The target is 4a-hydroxytetrahydrobiopterin dehydratase from Deinococcus. The site of interest combines a long loop near its N-terminus with neighboring helices and shorter loops, and the binder is an antibody Fv, a pair of heavy-chain and light-chain variable domains.

Target sequence: MSYDPRMAYDPSRLLSDGDVQARKAPGWWGDDGRLWREYTFDTYKSGVEFAVKVAAQAEAQNHHPDILIGYRKVKVSYFTHDAGGITDLDIAGSAAVNALYGE

Starting antibody: VH: EVQLVQSGAEVKKPGESLNISCKASGYTFTKHLLAWVRQLPGKGLEWMGIINPKNSKTRYSPSFQGQVTISADKSISTAYLQWRSLKASDSAVYYCARGPSDEDDDGLWGRGTLVTVSS VL: QSVLTQPPSVSGAPGQRVTISCAGSSSNSLGRYVVYWYQQLPGTAPKLLIYGNDKRPSGVPDRFSGSKSGTSASLAITGLQAEDEADYYCQSYDRSRGGHGVFGTGTKVTVL

In silico complex, binder last:
Amino acid sequence: MSYDPRMAYDPSRLLSDGDVQARKAPGWWGDDGRLWREYTFDTYKSGVEFAVKVAAQAEAQNHHPDILIGYRKVKVSYFTHDAGGITDLDIAGSAAVNALYGE
Amino acid sequence: EVQLVQSGAEVKKPGESLNISCKASGYTFTKHLLAWVRQLPGKGLEWMGIINPKNSKTRYSPSFQGQVTISADKSISTAYLQWRSLKASDSAVYYCARGPSDEDDDGLWGRGTLVTVSS
Amino acid sequence: QSVLTQPPSVSGAPGQRVTISCAGSSSNSLGRYVVYWYQQLPGTAPKLLIYGNDKRPSGVPDRFSGSKSGTSASLAITGLQAEDEADYYCQSYDRSRGGHGVFGTGTKVTVL
């Protein structure tokens, strides 16, 4: 599912595991309350630059993933703290981060 | 039958503790978030907070953070709204309301619990 | 402090159309968050009229419709009937506080 800026976000609606599997962006993993993907890079620096872009987008959307910067890898993990699980905000986040990566 | 059954009306004095309940039936309690809503006499609706019954994670409106405690016991499909020390200004009707899910977006509200706090 | 502002009252004759606005007090109040509408008849619990900005649950007549544009939302009632006399609330989320719920100030609909 691509990020759609017109999509209505409902932080009070929990998604079942089946909905997460059906709706998560390509390359993302979804299980019991977490949604994540690890991205790879040719250099350490390009990974850090990507993480900065993810953080900037998170501030604009007021929905923040965990970002783990490893050697030429960046893991991005979404969870809706308000809901204690995965919501539409996390699904939208997965698509938006893919778009930053060029997918 | 799908319903939220709230505990009965309460008459209390300032300083007393109180625990009111909301029992779910006819659906899987842990698959929906559950919210509490206050309505002061003659006033509008106020969103108080929400709980995920599966893991007991809560989120409160800033106005209610620290004023009440929301909890759930998933073994009996029941959510609670609790005061340690009631104030006269807590006199209101309190509703529980179920959040939507993929299976049911029709909305579900309890009938309300009237709480009267007077000296 | 997030507030969803509704007109205190609106009125119409039977058969007419009325609309109820719901606007955030700042440009970020509604954002992309979903809007719900509730009807509260005197002495009763609220009832869901509209979810997902514009969707009606089973049993809600199609003369009720919702819409959302930018930072505001609207509920329209066409073919106004006496039983529509009630209080109406929008509900959404306050983006600045991680999405906690917020009700509108409420609108009394009077049928003339």

Residues are numbered sequentially along each chain. Every structure and outcome here is a computer prediction, untested by experiment. Each mutant is built on the current lead, initially the starting antibody, which cannot be placed on the target with confidence.

Q: What happens with heavy-chain Asn52→Phe and light-chain Arg95→His?

A: This mutant scores below the starting antibody and is dropped. CDR-H2 trades a small amide for an aromatic ring, and CDR-L3 gives up a positive charge. Neither antibody has a reliable pose, so contacts cannot explain the difference.

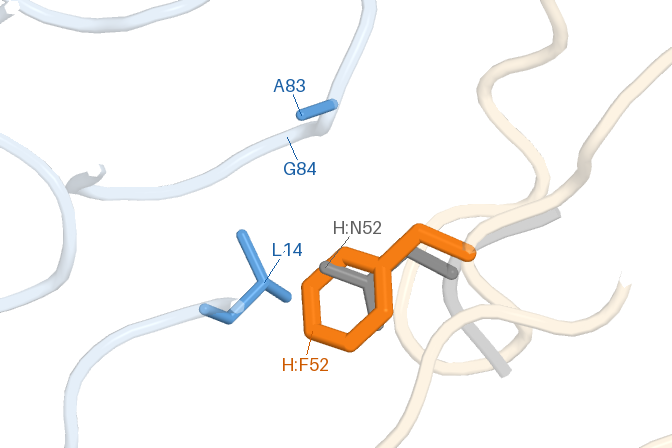
Heavy-chain Asn52→Phe near target Leu14, Ala83 and Gly84, with the old side chain gray, the new one orange and target residues blue. Only one of the repeated predictions is pictured each time, with dashes for its possible hydrogen bonds; the description keeps to bonds found in a majority of the models.

Q: What about heavy-chain Asp102→Glu with light-chain Arg32→Gly?

A: Predicted binding is about the same, and the starting antibody stays. Lengthening an acid in CDR-H3 while removing a side chain from CDR-L1 leaves the placement uncertain.

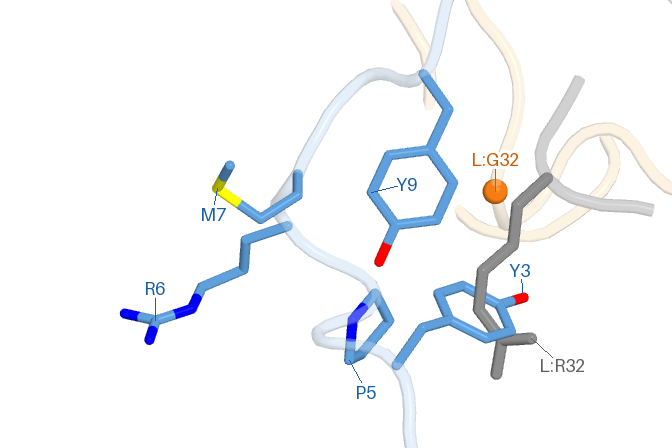
Light-chain Arg32→Gly near target Tyr3, Arg6 and Tyr9.

Q: How do heavy-chain Lys57→Ile and light-chain Arg32→Leu and Tyr51→Trp fare?

A: They are predicted to strengthen binding, and this mutant becomes the current lead. A credible pose emerges, with heavy-chain Ile57 in CDR-H2 resting against target Gly84. Light-chain Leu32 forms a backbone hydrogen bond with target Tyr9, and Trp51, in the light-chain framework, lies against target Arg13. Replacing flexible, charged side chains with hydrophobic ones may help the loops settle, though no substitution can be singled out.

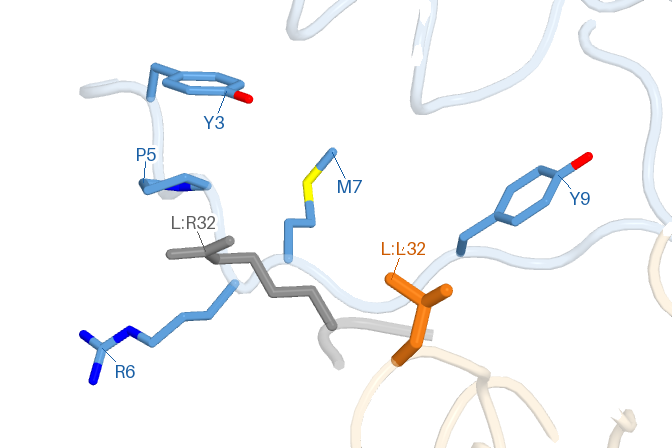
Light-chain Arg32→Leu near target Tyr3, Met7 and Tyr9.

Q: What comes of heavy-chain Ser101→Thr with light-chain Gly99→His?

A: The pair scores above the current lead, and both are kept. In light-chain CDR-L3, Gly99 only grazes target Pro11, whereas histidine fits against Pro11, Asn62 and Leu89 and hydrogen bonds to the Asn62 backbone. Its polar ring seems suited to this mixed surface. Heavy-chain Thr101 makes faint contact with target Arg13, and neighboring heavy-chain Asp102 gains a salt bridge to that arginine, so either substitution may contribute.

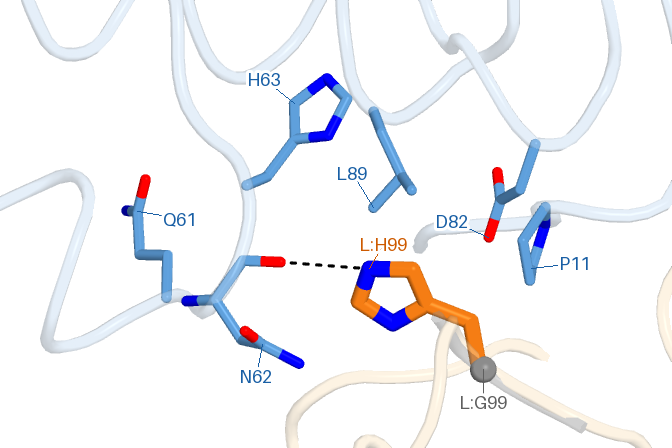
Light-chain Gly99→His among target Pro11, Asn62 and Leu89, with the old binder overlaid on the new pose.

Q: What do heavy-chain Leu33→Asp and light-chain Gly31→Phe and Val34→Gln do?

A: They are predicted to weaken binding greatly and are discarded. In the current lead, heavy-chain Leu33 in CDR-H1 touches target Ser12 and Leu14, light-chain Val34 lies along target Ala8 to Asp10, and light-chain Gly31 has no stable contact. The mutant has no dependable pose. A charge beside hydrophobic target Leu14 is one plausible cause.

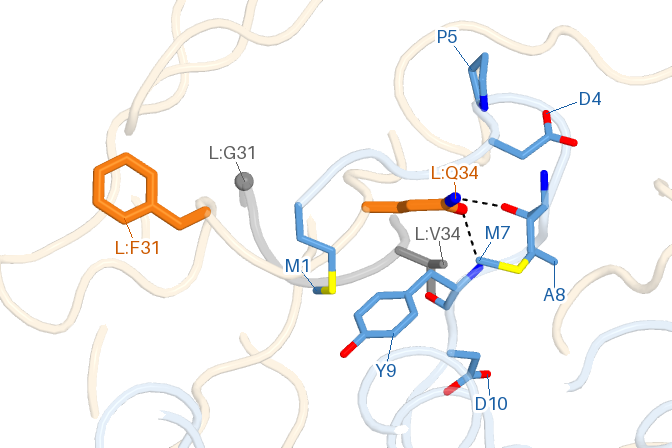
Light-chain Val34→Gln and Gly31→Phe near target Met7, Ala8, Tyr9 and Asp10.

Q: And heavy-chain Leu33→Asp and Pro100→Tyr with light-chain Tyr36→Phe?

A: This combination scores far below the current lead, which stays. Again the pose becomes uncertain. Phenylalanine lacks the hydroxyl that light-chain Tyr36 uses to hydrogen bond with target Asp10, but the new heavy-chain acid or the bulky ring in CDR-H3 could also be responsible.

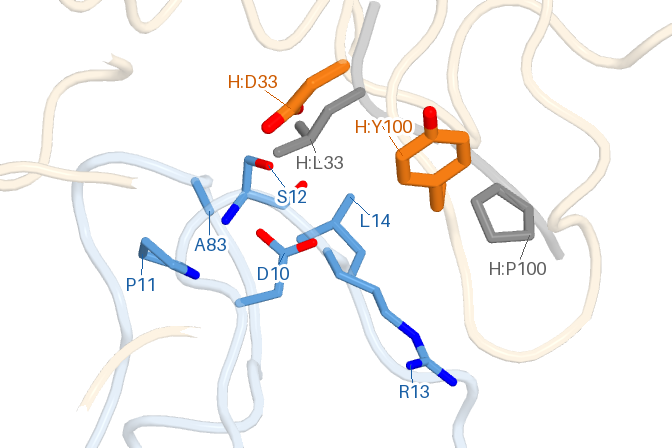
Heavy-chain Leu33→Asp and Pro100→Tyr near target Ser12, Arg13 and Leu14.

Q: What is the effect of heavy-chain Asp102→Tyr with light-chain Val34→Asp?

A: Binding is predicted to strengthen greatly, and both substitutions carry forward. Heavy-chain Asp102 pairs with target Arg13 but sits near the like charge of target Asp19. Tyrosine removes that repulsion, spreads across target Arg13, Leu15, Asp19, Arg23 and Asp88, and hydrogen bonds to Asp88.

Light-chain Asp34 keeps valine's backbone bond with target Tyr9 and adds a hydrogen bond to the same backbone, despite lying near target Asp88. The tyrosine's broad contact looks like the larger contribution, although the substitutions are not tested separately.

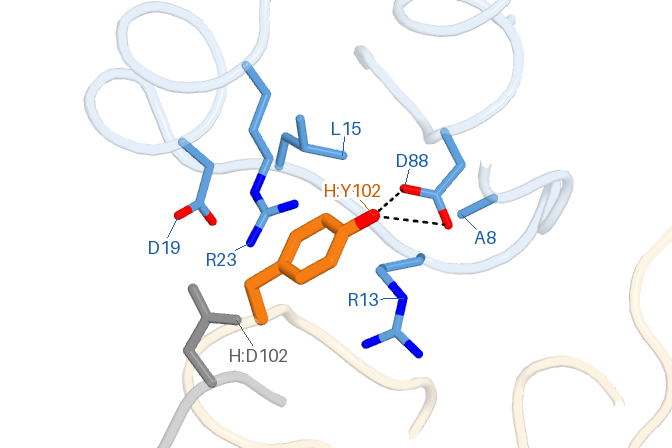
Heavy-chain Asp102→Tyr among target Arg13, Leu15, Asp19, Arg23 and Asp88, with the old binder overlaid on the new pose.

Q: How about heavy-chain Lys31→Trp and Thr101→Ile?

A: The mutant scores far below the current lead and is set aside. Beforehand, heavy-chain Lys31 just brushes target Leu14, and the backbone of heavy-chain Thr101 hydrogen bonds to target Arg13. Afterward there is no trustworthy pose. Added bulk may disturb the loops, but such modest contacts do not explain so large a drop.

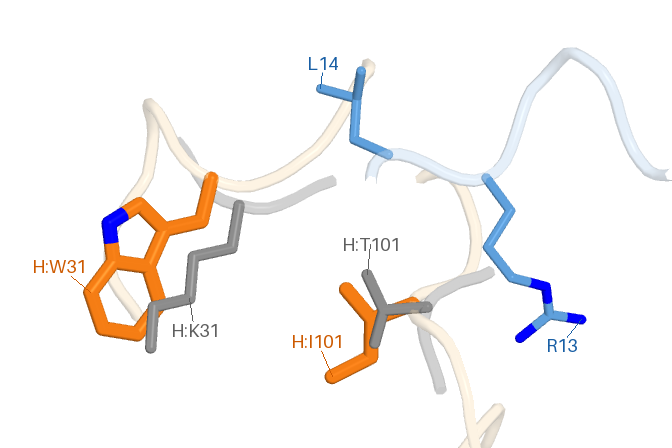
Heavy-chain Thr101→Ile and Lys31→Trp beside target Arg13 and Leu14.

Q: What follows from heavy-chain Ile57→Ser and Tyr102→Asn with light-chain Asp34→Val?

A: Predicted binding weakens sharply, so none is kept. Heavy-chain Ser57 finds a hydrogen bond to the target His81 backbone, and light-chain Val34 retains the backbone pairing with target Tyr9. Heavy-chain Asn102, however, makes no lasting contact. Asparagine is probably too short to cover the patch that tyrosine spans.

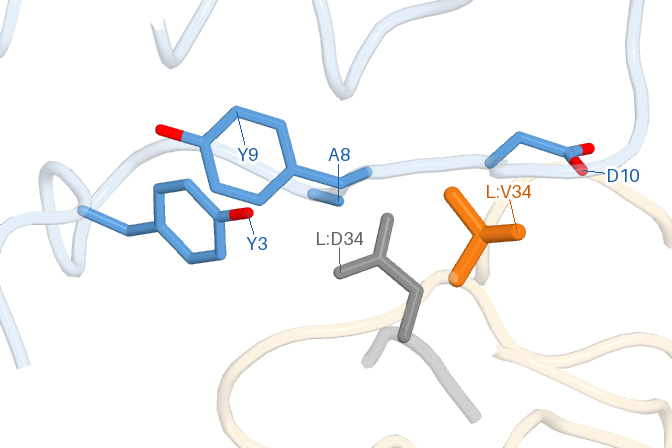
Light-chain Asp34→Val beside target Ala8, Tyr9 and Asp10.

Q: Where do heavy-chain Asp105→Asn and light-chain Leu32→Ile land?

A: They score about level with the current lead, which is retained. Heavy-chain Asn105 turns a glancing contact with target Arg13 into a hydrogen bond, and light-chain Ile32 reaches target Tyr3 and Tyr9 as well as Gln61. Losses elsewhere may offset this, including the bond from light-chain Tyr36 to target Ser12.

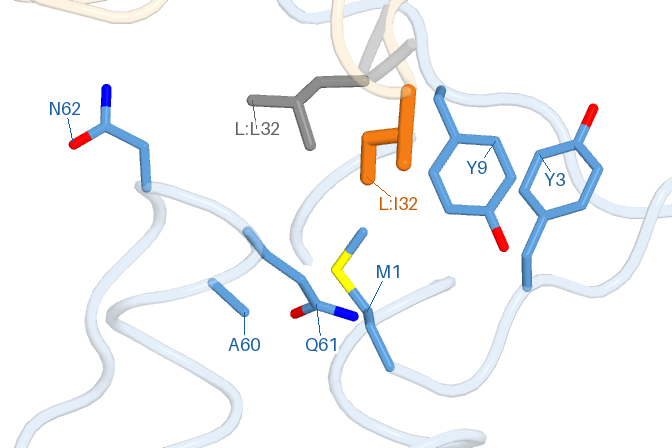
Light-chain Leu32→Ile near target Tyr3, Tyr9 and Gln61.

Q: What happens with heavy-chain Leu33→Ile and Arg59→Ala plus light-chain Tyr33→Met?

A: These are predicted to weaken binding and are not adopted. Heavy-chain Ile33 touches the same residues as leucine, which points suspicion at the other substitutions. Heavy-chain Ala59 cannot form arginine's salt bridge with target Asp82. Light-chain Met33 still meets target Pro11 but loses tyrosine's contact with Leu89 and its hydrogen bond to Asn62.

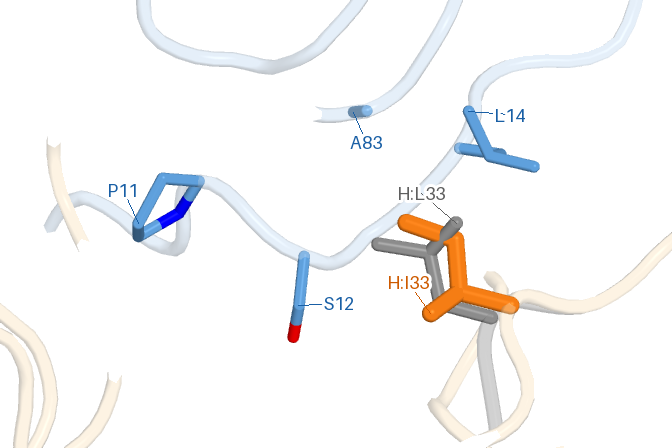
Heavy-chain Leu33→Ile beside target Ser12, Leu14 and Ala83.

Q: How does heavy-chain Pro100→Tyr do alongside light-chain Tyr33→Asn?

A: It scores far below the current lead, and both are dropped. Heavy-chain Pro100 nestles against target Ser12 and Arg13 and has a backbone bond with Leu14, while tyrosine merely skims them, perhaps because it is too large. Light-chain Asn33 loses the aromatic ring's contacts and only grazes target Tyr9.

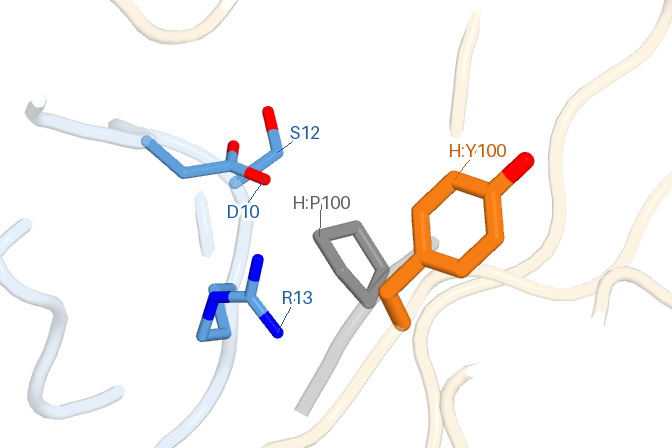
Heavy-chain Pro100→Tyr near target Asp10, Ser12 and Arg13.

Q: What about heavy-chain Pro100→Ser with light-chain Asp34→Pro?

A: Much weaker binding is predicted, and the current lead stands. Heavy-chain Ser100 hardly engages the target loop, possibly for lack of nonpolar surface. Light-chain Pro34 still touches target Tyr9 but loses the hydrogen bonds to it, consistent with proline having neither a backbone NH nor a polar side chain.

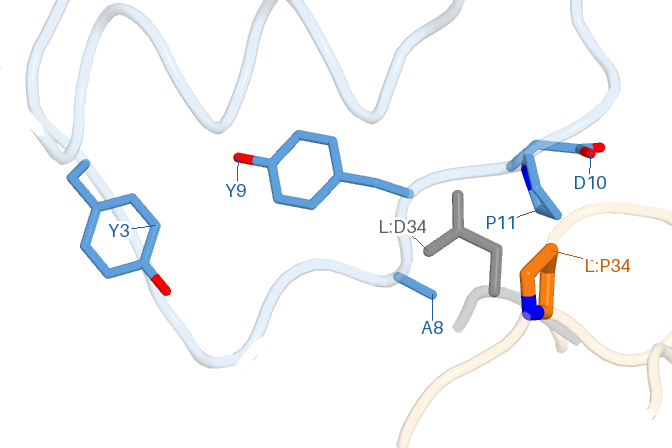
Light-chain Asp34→Pro beside target Ala8, Tyr9 and Asp10.

Q: What do light-chain Tyr33→Arg and Tyr36→Phe bring?

A: Together they score far below the current lead and are rejected. Light-chain Tyr33 ordinarily covers target Pro11 and Leu89 and hydrogen bonds to Asn62, while light-chain Tyr36 bonds to target Asp10 and Ser12. With both replaced, the antibody cannot be placed reliably, suggesting that one or both help anchor CDR-L1.

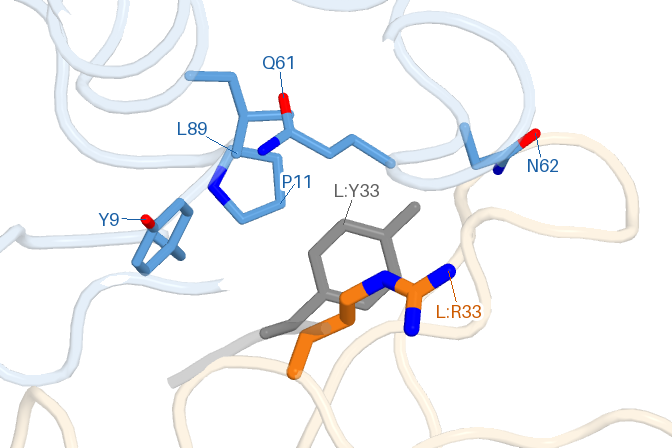
Light-chain Tyr33→Arg near target Pro11, Asn62 and Leu89, with the mutant overlaid on the earlier pose.

Q: How do heavy-chain Pro100→Ile and light-chain Trp51→Tyr fare?

A: This mutant scores above the current lead and replaces it. Heavy-chain Ile100 stays against target Arg13 but gives up proline's contacts with Ser12 and Leu14, and the restored light-chain Tyr51 scarcely reaches Arg13. Those local changes do not explain the gain. It may reflect a shift elsewhere: heavy-chain Arg59 adds hydrogen bonds to target Ser12 and the Pro11 backbone, and heavy-chain Ile57 meets target Asp82.

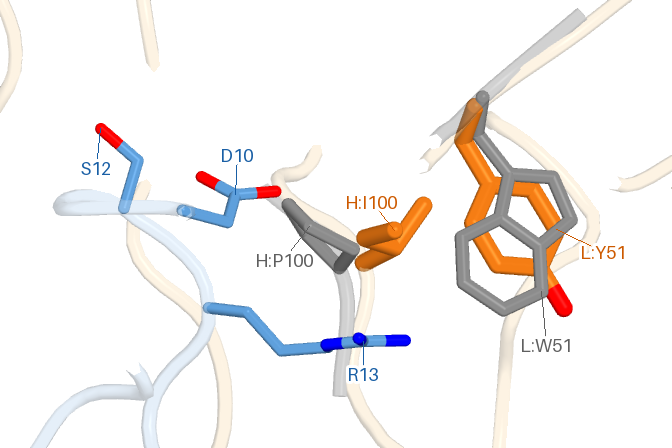
Heavy-chain Pro100→Ile and light-chain Trp51→Tyr near target Asp10, Ser12 and Arg13.

That mutant is the best overall, scoring far above the starting antibody with a confidently predicted interface. It carries heavy-chain Lys57→Ile, Pro100→Ile, Ser101→Thr and Asp102→Tyr, along with light-chain Arg32→Leu, Val34→Asp and Gly99→His.

Final antibody: VH: EVQLVQSGAEVKKPGESLNISCKASGYTFTKHLLAWVRQLPGKGLEWMGIINPKNSITRYSPSFQGQVTISADKSISTAYLQWRSLKASDSAVYYCARGITYEDDDGLWGRGTLVTVSS VL: QSVLTQPPSVSGAPGQRVTISCAGSSSNSLGLYDVYWYQQLPGTAPKLLIYGNDKRPSGVPDRFSGSKSGTSASLAITGLQAEDEADYYCQSYDRSRGHHGVFGTGTKVTVL

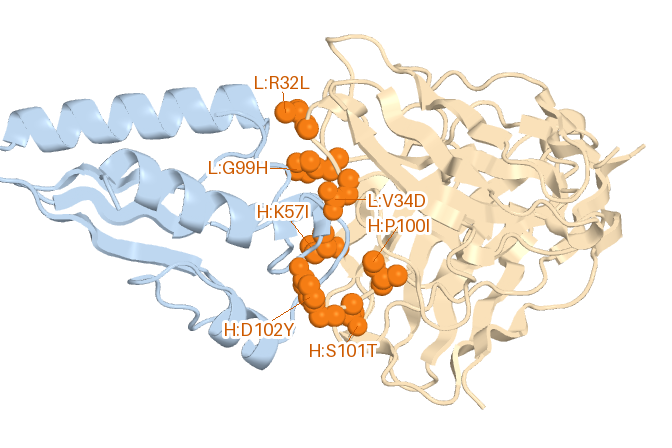
The final complex, with the target pale blue, the antibody pale orange and side chains that differ from the start shown as orange spheres.

Because the substitutions come in groups, what this target wants at each position is an inference. The predictions favor rings that can both pack and hydrogen bond: heavy-chain Tyr102 across target Arg13, Leu15 and Asp88, light-chain Tyr33 and His99 around target Pro11, Asn62 and Leu89, and light-chain Tyr36 at target Asp10.

On the heavy chain, they also favor aliphatic side chains at positions 33, 57 and 100, facing target Leu14, Gly84 and Arg13 respectively, with Arg59 supplying a positive partner for target Asp82. At light-chain position 34, they favor a residue that preserves backbone pairing with target Tyr9, as valine and aspartate do.

The predictions argue against replacing those tyrosines, placing an acid at heavy-chain 33 or putting proline at light-chain 34. Tyrosine or serine at heavy-chain 100, and extra bulk at heavy-chain 31 and 101, likewise appear only in mutants predicted to bind much more weakly.